# Reading a nanobody interface through its mutations

The target is a pyridoxamine 5'-phosphate oxidase N-terminal domain-containing protein from Actinomycetes.

Target sequence: MLAEDVRVLAAGRTLGIFTTLMPGGQPQTSAVWPHADERHILVGTNDSRQKYRNVARDPRVNILLLDPDNSRRYIEVRGRVVQVVRGEEALALARTTFTKWTGSPQVRQAEGERVLLRVRAEHIHRKE

Starting nanobody, numbered sequentially along the chain: QVQLVESGGALVQPGGSLRLSCAASGFTVRVYEMSWYRQAPGKEREWVAAIFPGNRKTSYEDSVKGRFTISRDDARNTVYLQMNSLKPEDTAVYYCARLTFSDSGVTMYWGQGTQVTVSS

Backbone model:
């Protein structure tokens, strides 16, 4: 089970800094709009994106959850993608995260298919 | 058991105001994304507003920005939609909703709806 503070921060209107591993181990970092369920942090992306290709090969990830109300506070999650989900659940995640950030459930048309990445937190570091 | 019960819908004149309430039971509204949707006759149900867990950040559909305010009373476990400057185009059944992700997939919980009619 995710700790409540991690779950609430991830499911809020919170910017996530998401790091995946390139071939050979080079970190690749991007901004994401996270979400959460009771057990996992959720990250939506498209299967045409480098972050997806990276996690399909190597599931290890980091996500830094920035507190939108306190720039000194963040939660760093070190973990792994344990499930890649397609279809309606992935579309629902895209709609809610686009609504959260743009005010519209309309998802911008892009190459490839929407996917939902379920991230299991293995280590959590809290900065106050 | 998750339950959402909307109330406050009424017949009002253009330019009028209403406050809708959504009483929740079986869960704590503070830790979930809560939303209002509406469905006008002959149209698909569409998103209106959302309030996000924790810090009460909000988002609105463009046509209601500045007129509608979603809010949450954590002590009463209730979500509100304050609707001001109502227009005939706002006529619809209004639904409270909770979108939930879990290991078993995605679930949308709906209330029964409350009718808002804006008529000159």

Every structure and binding effect described here is computed, and none is measured.

## CDR2, CDR3 and their target partners

Design 1. In which direction do Asn55Met and Ser102Glu shift predicted affinity, with the starting nanobody as the reference (the best design so far)?

Result: Downward; predicted affinity drops sharply. In the reference, binder Asn55 hydrogen-bonds to target Asp69, and the backbone of binder Ser102 to target Arg118. The variant cannot be placed reliably on the target. Methionine lacks asparagine's hydrogen-bond donor, which may contribute.

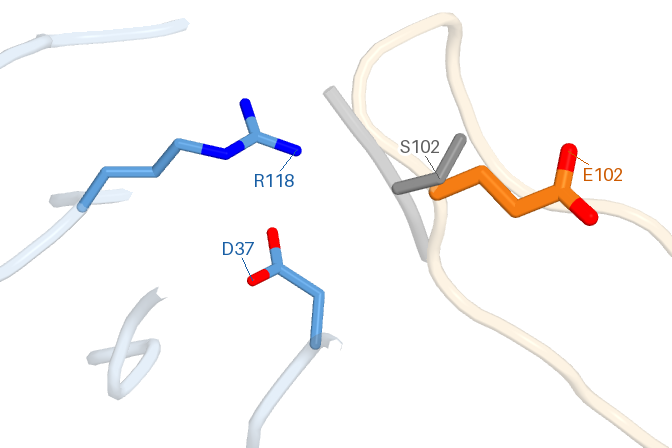
Ser102Glu beside target Asp37 and Arg118, with the old side chain gray, the new one orange and target residues blue. Throughout, dashed lines are the polar contacts of just the one model drawn; the text follows the consensus of the predictions, so the two can differ.

Design 2. Is the Phe101His, Val106Tyr variant predicted to bind the target more strongly?

Result: No, it is predicted to bind far more weakly. Binder Phe101 nestles among target His35, Leu42, Glu89, Ala92, Leu93, Thr96 and Leu116, while binder Val106 meets target Glu89 and Ala92. The new contacts are uncertain, but histidine may be too polar for this largely hydrophobic pocket, and tyrosine may crowd its rim.

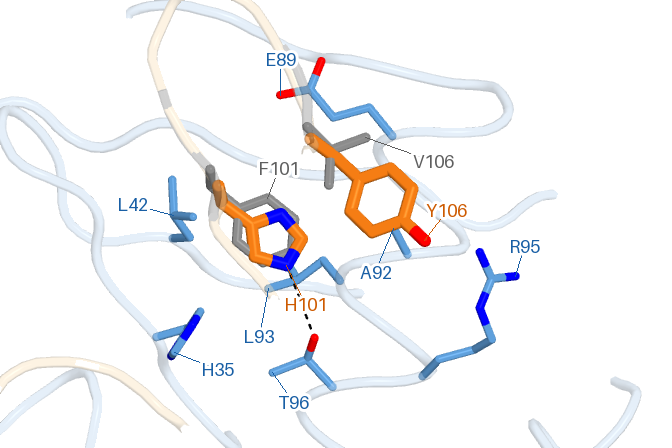
Phe101His and Val106Tyr with target His35, Leu42, Glu89, Ala92 and Leu93.

Design 3. Does predicted binding get worse or better with Pro53Ala and Ser59Arg?

Result: Much worse, by prediction. In the reference's CDR2, Pro53 rests on target Ala11, and Ser59 hydrogen-bonds to the target backbone at Thr99 and Lys100. No dependable arrangement emerges for the variant. Arginine may not fit where serine does, and losing proline may loosen the loop.

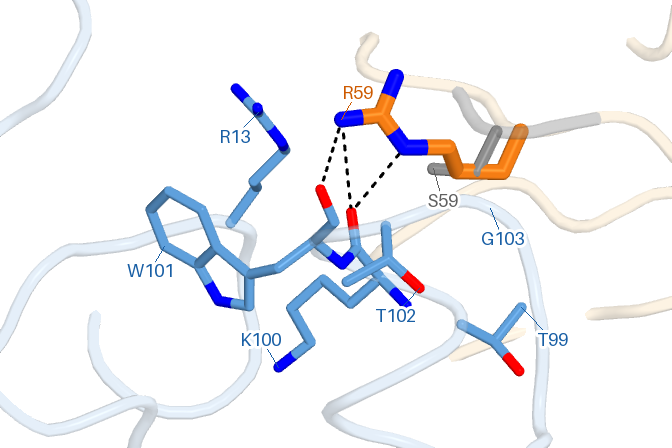
Ser59Arg with target Arg13, Thr99, Lys100 and Gly103.

Design 4. Do Glu33Asp and Ser102Asn improve, impair or maintain predicted binding?

Result: They maintain predicted binding, and the reference stays. Binder Asp33, in CDR1, keeps glutamate's hydrogen bonds to target His35 and Thr96. Binder Asn102 keeps the backbone bond to target Arg118, which needs no serine hydroxyl. Elsewhere, binder Phe52 gains contact with target Thr99, while binder Ser59 loses its bond to target Lys100.

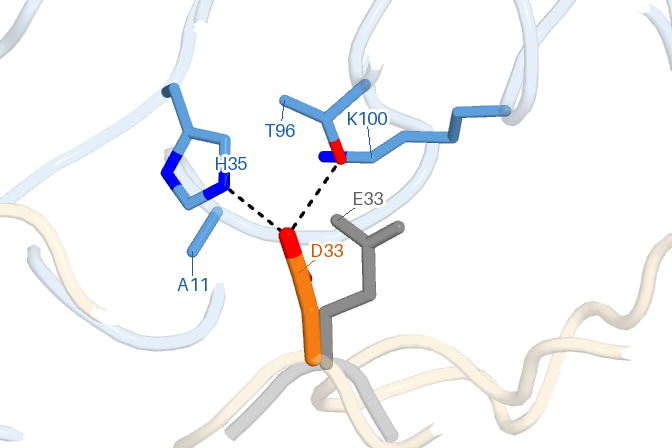
Glu33Asp with target Ala11, His35, Thr96 and Lys100.

Design 5. Do Asn55Ile and Ser102Lys make the modelled binder–target association less stable?

Result: Yes, the modelled association becomes far less stable. Isoleucine cannot reproduce binder Asn55's hydrogen bond to target Asp69, and lysine adds length where the binder backbone meets target Arg118. Either could matter, but the variant's position is too uncertain to tell.

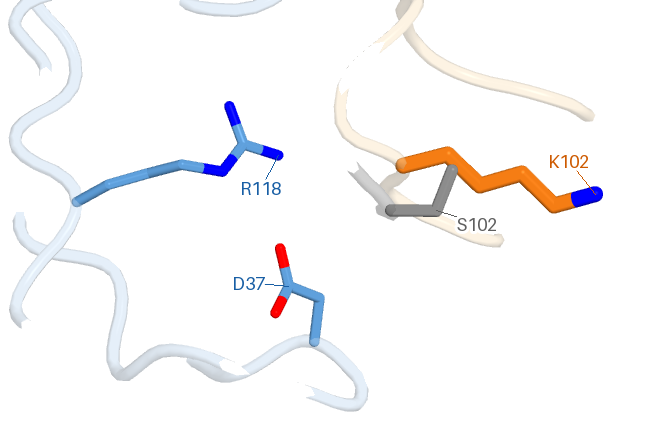
Ser102Lys with target Asp37 and Arg118.

## Polar contacts around CDR1 and CDR2

Design 6. In which direction do Arg30His and Asn55Lys shift predicted affinity?

Result: Downward; affinity is expected to drop. The reference has a salt bridge from binder Arg30 to target Glu4, plus the bond from binder Asn55 to target Asp69. Mostly neutral histidine is probably a poor substitute in that bridge. Lysine could in principle pair with Asp69, but no trustworthy structure shows it doing so.

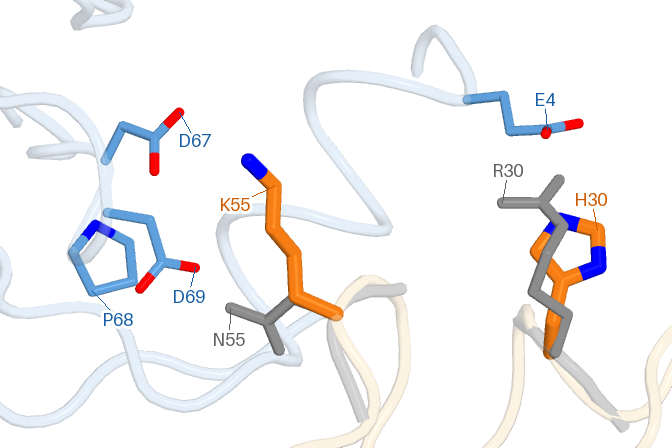
Asn55Lys and Arg30His with target Glu4, Asp67, Pro68 and Asp69.

Design 7. Is the Arg30Ser, Lys57Tyr variant predicted to bind more strongly?

Result: Yes, it is predicted to bind more strongly, and both mutations enter the reference. The salt bridges from binder Arg30 to target Glu4 and from binder Lys57 to target Asp69 disappear, so neither seems essential. Ser30 makes no lasting contact, while Tyr57 keeps lysine's packing against target Arg13 and adds a hydrogen bond to it. Removing a positive charge beside that arginine may help.

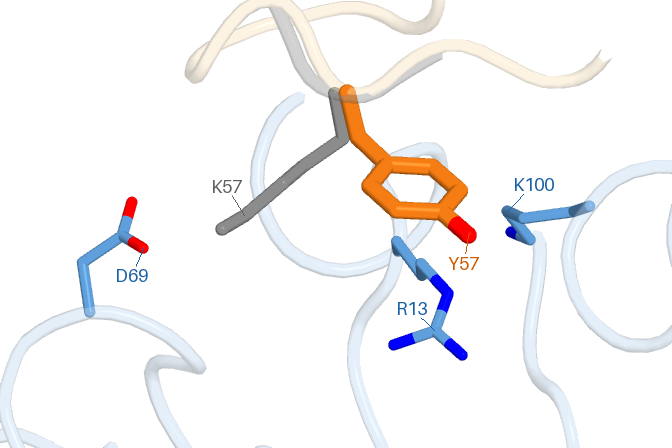
Lys57Tyr with target Arg13, Asp69 and Lys100.

Design 8. Does predicted binding get worse or better with Glu33Ser and Gly105Lys?

Result: Far worse, as computed. In the reference, binder Glu33 hydrogen-bonds to target Thr96, and binder Gly105 only grazes target Glu89. The variant's contacts are unresolved. Serine may be too short to reach Thr96, and replacing glycine may strain CDR3.

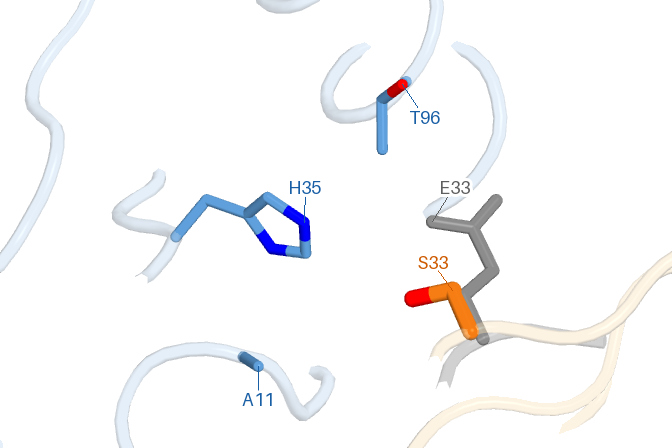
Glu33Ser with target Ala11, His35 and Thr96.

Design 9. Do Phe52Gln and Tyr57Asp improve, impair or maintain predicted binding?

Result: They are expected to impair it severely. Binder Phe52 lies against target Thr99 and Lys100, and binder Tyr57 against target Arg13. The variant finds no convincing fit. Losing both CDR2 rings plausibly costs more packing than an aspartate near Arg13 could repay.

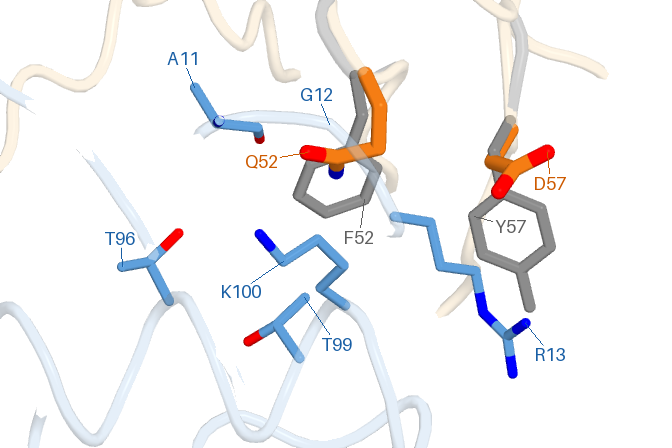
Phe52Gln and Tyr57Asp, overlaid on the earlier design's pose, with target Arg13, Thr99 and Lys100.

## The target helix around Ala92 and Thr96

Design 10. Do Leu99Tyr and Phe101Tyr make the modelled association less stable?

Result: Yes, it is predicted to be much less stable. In the reference's CDR3, Leu99 touches target Thr96 and Phe101 fills the neighbouring pocket. With no reliable placement for the variant, crowding at binder position 99 and burial of a hydroxyl at 101 remain only possible explanations.

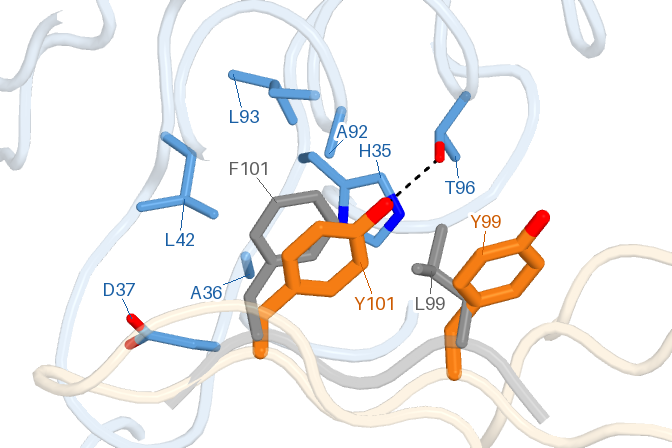
Phe101Tyr and Leu99Tyr with target His35, Leu42, Ala92, Leu93 and Thr96.

Design 11. In which direction do Leu99Thr and Thr107Ile shift predicted affinity?

Result: Downward; predicted affinity falls steeply. Binder Thr99 scarcely reaches target Thr96, against which leucine packs, and binder position 107 has no persistent contact before or after. A new salt bridge from binder Asp103 to target Arg118 does not rescue the design. The shorter side chain at 99 may leave a gap against the helix.

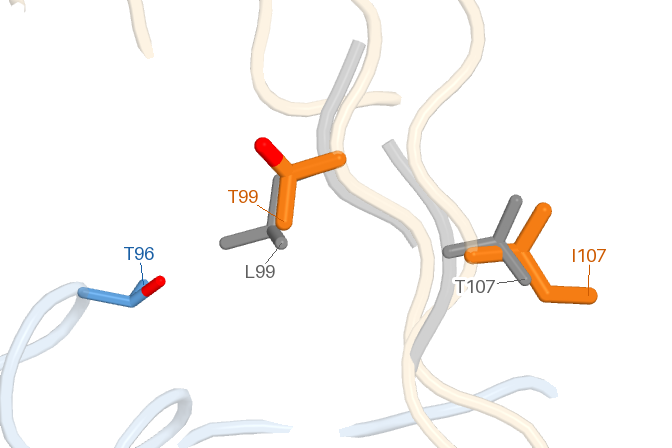
Leu99Thr and Thr107Ile with target Thr96.

Design 12. Is the Val31Leu, Leu99Lys variant predicted to bind more strongly?

Result: Yes, predicted binding is stronger, and both mutations are carried forward. Binder Leu31 keeps the backbone hydrogen bond to target Arg7 and packs against target Glu4, whereas valine meets target Val8. Binder Lys99 replaces leucine's packing on target Thr96 with a hydrogen bond, and also lies against target Ala92 and bonds to its backbone. Lysine's reach and donor group may outweigh the like charge of nearby target Arg95. Binder Tyr32 also gains a hydrogen bond to target Glu38, so the benefit could come from either loop.

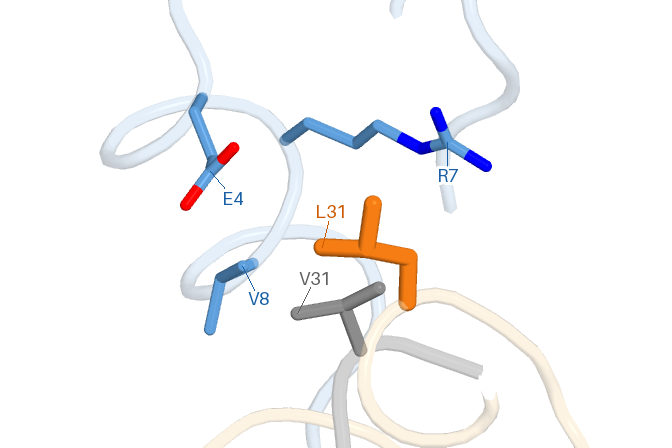
Val31Leu with target Glu4, Arg7 and Val8.

Design 13. Does predicted binding get worse or better with Leu31Val and Lys99Glu?

Result: Much worse, the prediction says. Binder Val31 returns to target Val8. Binder Glu99 still bonds to target Thr96 but cannot donate to the backbone of target Ala92, and binder Glu33 loses its hold on Thr96. Since valine is tolerated in earlier references, glutamate is the likelier cause, perhaps because it brings a second negative charge close to Glu33.

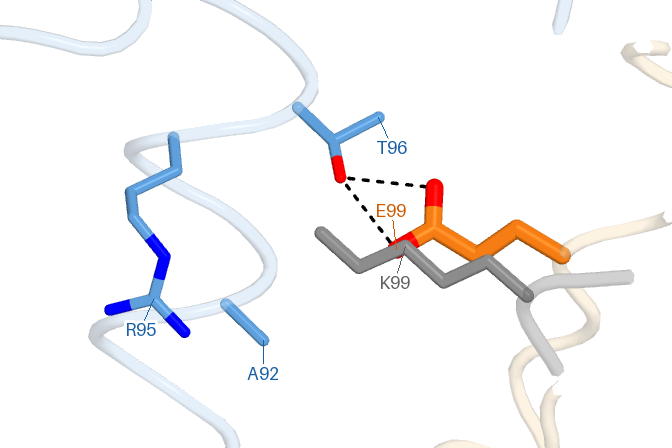
Lys99Glu with target Ala92, Arg95 and Thr96.

## The target's Arg13 loop, pocket and Arg118 edge

Design 14. Do Tyr57Ala and Asp103Glu improve, impair or maintain predicted binding?

Result: They improve predicted binding, and this design becomes the reference. Binder Ala57 still touches target Arg13 but gives up tyrosine's contact with target Lys100, while the backbone of binder Thr58 gains a hydrogen bond to Arg13. Binder Glu103 trades aspartate's salt bridge with target Arg118 for packing against target His40 and Arg118, and no longer sits close to target Asp37. Reduced repulsion there, or more room for Arg13, could explain the gain.

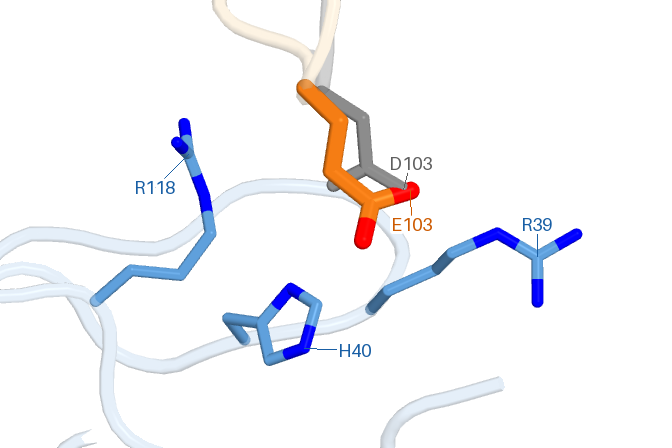
Asp103Glu with target Arg39, His40 and Arg118.

Design 15. Do Glu33Ile and Phe101Tyr make the modelled association less stable?

Result: Yes, its computed stability falls greatly. Isoleucine cannot make binder Glu33's hydrogen bond to target Thr96, and tyrosine would bring a hydroxyl toward target Leu42 and Leu93, although the variant's geometry is uncertain. Tyrosine at binder position 101 also fares badly in design 10, but neither design tests it alone.

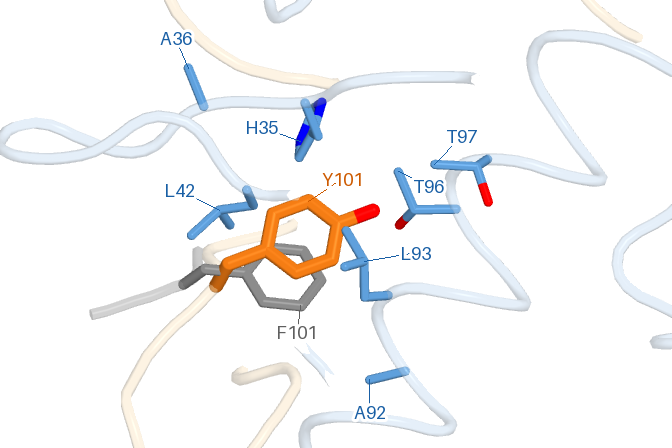
Phe101Tyr, overlaid on the earlier design's pose, with target His35, Leu42, Leu93 and Thr96.

Design 16. In which direction do Tyr32Trp and Glu103Ser shift predicted affinity?

Result: Downward; a large drop is predicted. Binder Trp32 leans on target Arg7 and Glu38 but loses tyrosine's hydrogen bond to Glu38. Binder Ser103 only brushes target Asp37, Glu89 and Arg118, giving up glutamate's packing. The bonds from binder Glu33 to target Thr96 and binder Lys99 to target Ala92 also vanish, suggesting that the disturbance spreads.

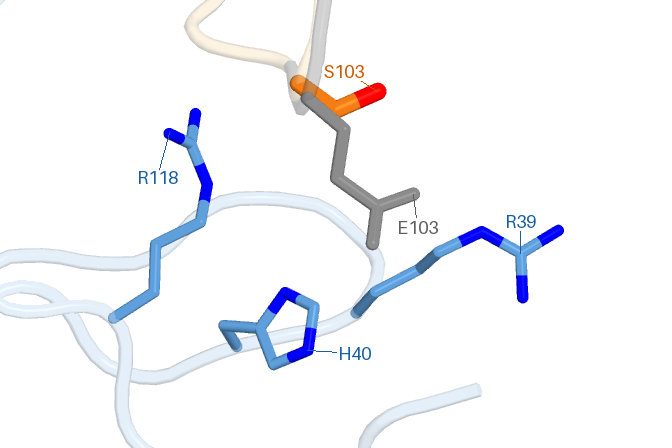
Glu103Ser with target Arg39, His40 and Arg118.

Design 17. Is the Phe52Leu, Ala57Leu variant predicted to bind more strongly?

Result: No, it is predicted to bind much more weakly. No clear binding mode emerges. Leucine may not match the flat face that binder Phe52 offers target Thr99 and Lys100. Bulk alone is a weak explanation at binder position 57, where both tyrosine and alanine sit acceptably against target Arg13.

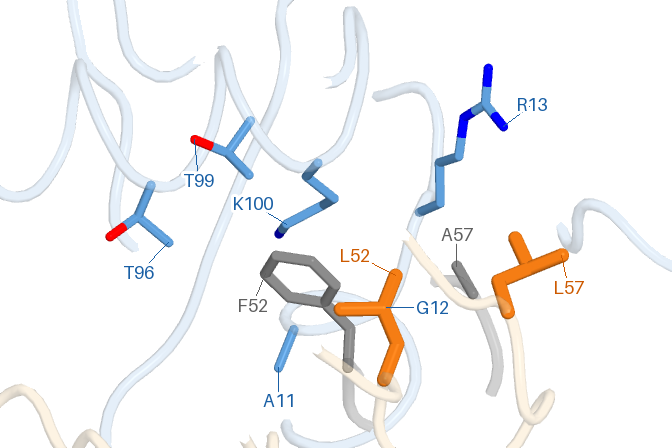
Phe52Leu and Ala57Leu with target Arg13, Thr99 and Lys100.

Design 18. Does predicted binding get worse or better with Leu31Arg and Phe52Gln?

Result: Far worse, as modelled. Binder Arg31 keeps leucine's contacts, adding a salt bridge to target Glu4 and packing against target Val8. Binder Gln52 touches target Gly12 and Lys100 but loses target Thr99. Binder Tyr32 and Glu33 also lose their bonds to target Glu38 and Thr96, respectively. These losses seem to outweigh the new bridge.

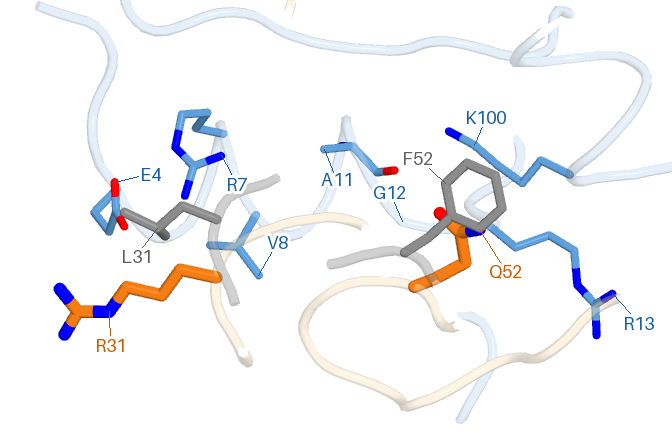
Phe52Gln and Leu31Arg with target Glu4, Arg7, Val8, Gly12 and Lys100.

## The interface as a whole

The best overall is design 14, predicted to bind far better than the starting nanobody. It carries Arg30Ser, Val31Leu, Lys57Ala, Leu99Lys and Asp103Glu, and its interface is modelled with confidence.

Final sequence: QVQLVESGGALVQPGGSLRLSCAASGFTVSLYEMSWYRQAPGKEREWVAAIFPGNRATSYEDSVKGRFTISRDDARNTVYLQMNSLKPEDTAVYYCARKTFSESGVTMYWGQGTQVTVSS

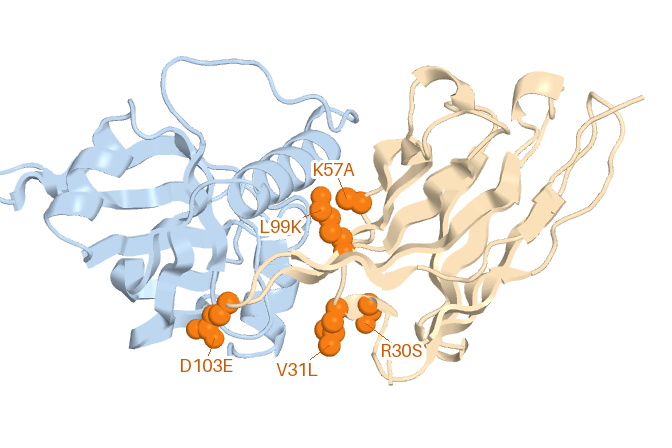
The final complex, with the target pale blue, the binder pale orange and side chains that differ from the start as orange spheres.

Because mutations come in pairs, preferences at single positions are inferences. In the binder's CDR3, the predictions favor phenylalanine at 101 for the pocket lined by target Leu42 and Leu93. They also favor a long hydrogen-bond donor, lysine, at 99 to reach target Ala92 and Thr96, and glutamate at 103 to lie along target His40 and Arg118. Binder position 102 bonds through its backbone and accepts serine or asparagine.

In CDR1, they favor leucine at 31, tyrosine at 32 to bond with target Glu38, and an acidic residue at 33 for target Thr96. In CDR2, they favor keeping Phe52, Pro53, Asn55 and Ser59, with alanine or tyrosine at 57 beside target Arg13. The binder's framework Trp47 packs against target Thr99, Gly103 and Pro105, but is never varied.

The predictions argue against polar rings at binder position 101, threonine, glutamate or tyrosine at 99, and losing the aromatic ring at 52 or the acid at 33. They favor preserving the packing and hydrogen bonds along the target helix from Ala92 to Lys100 over collecting salt bridges at the edges.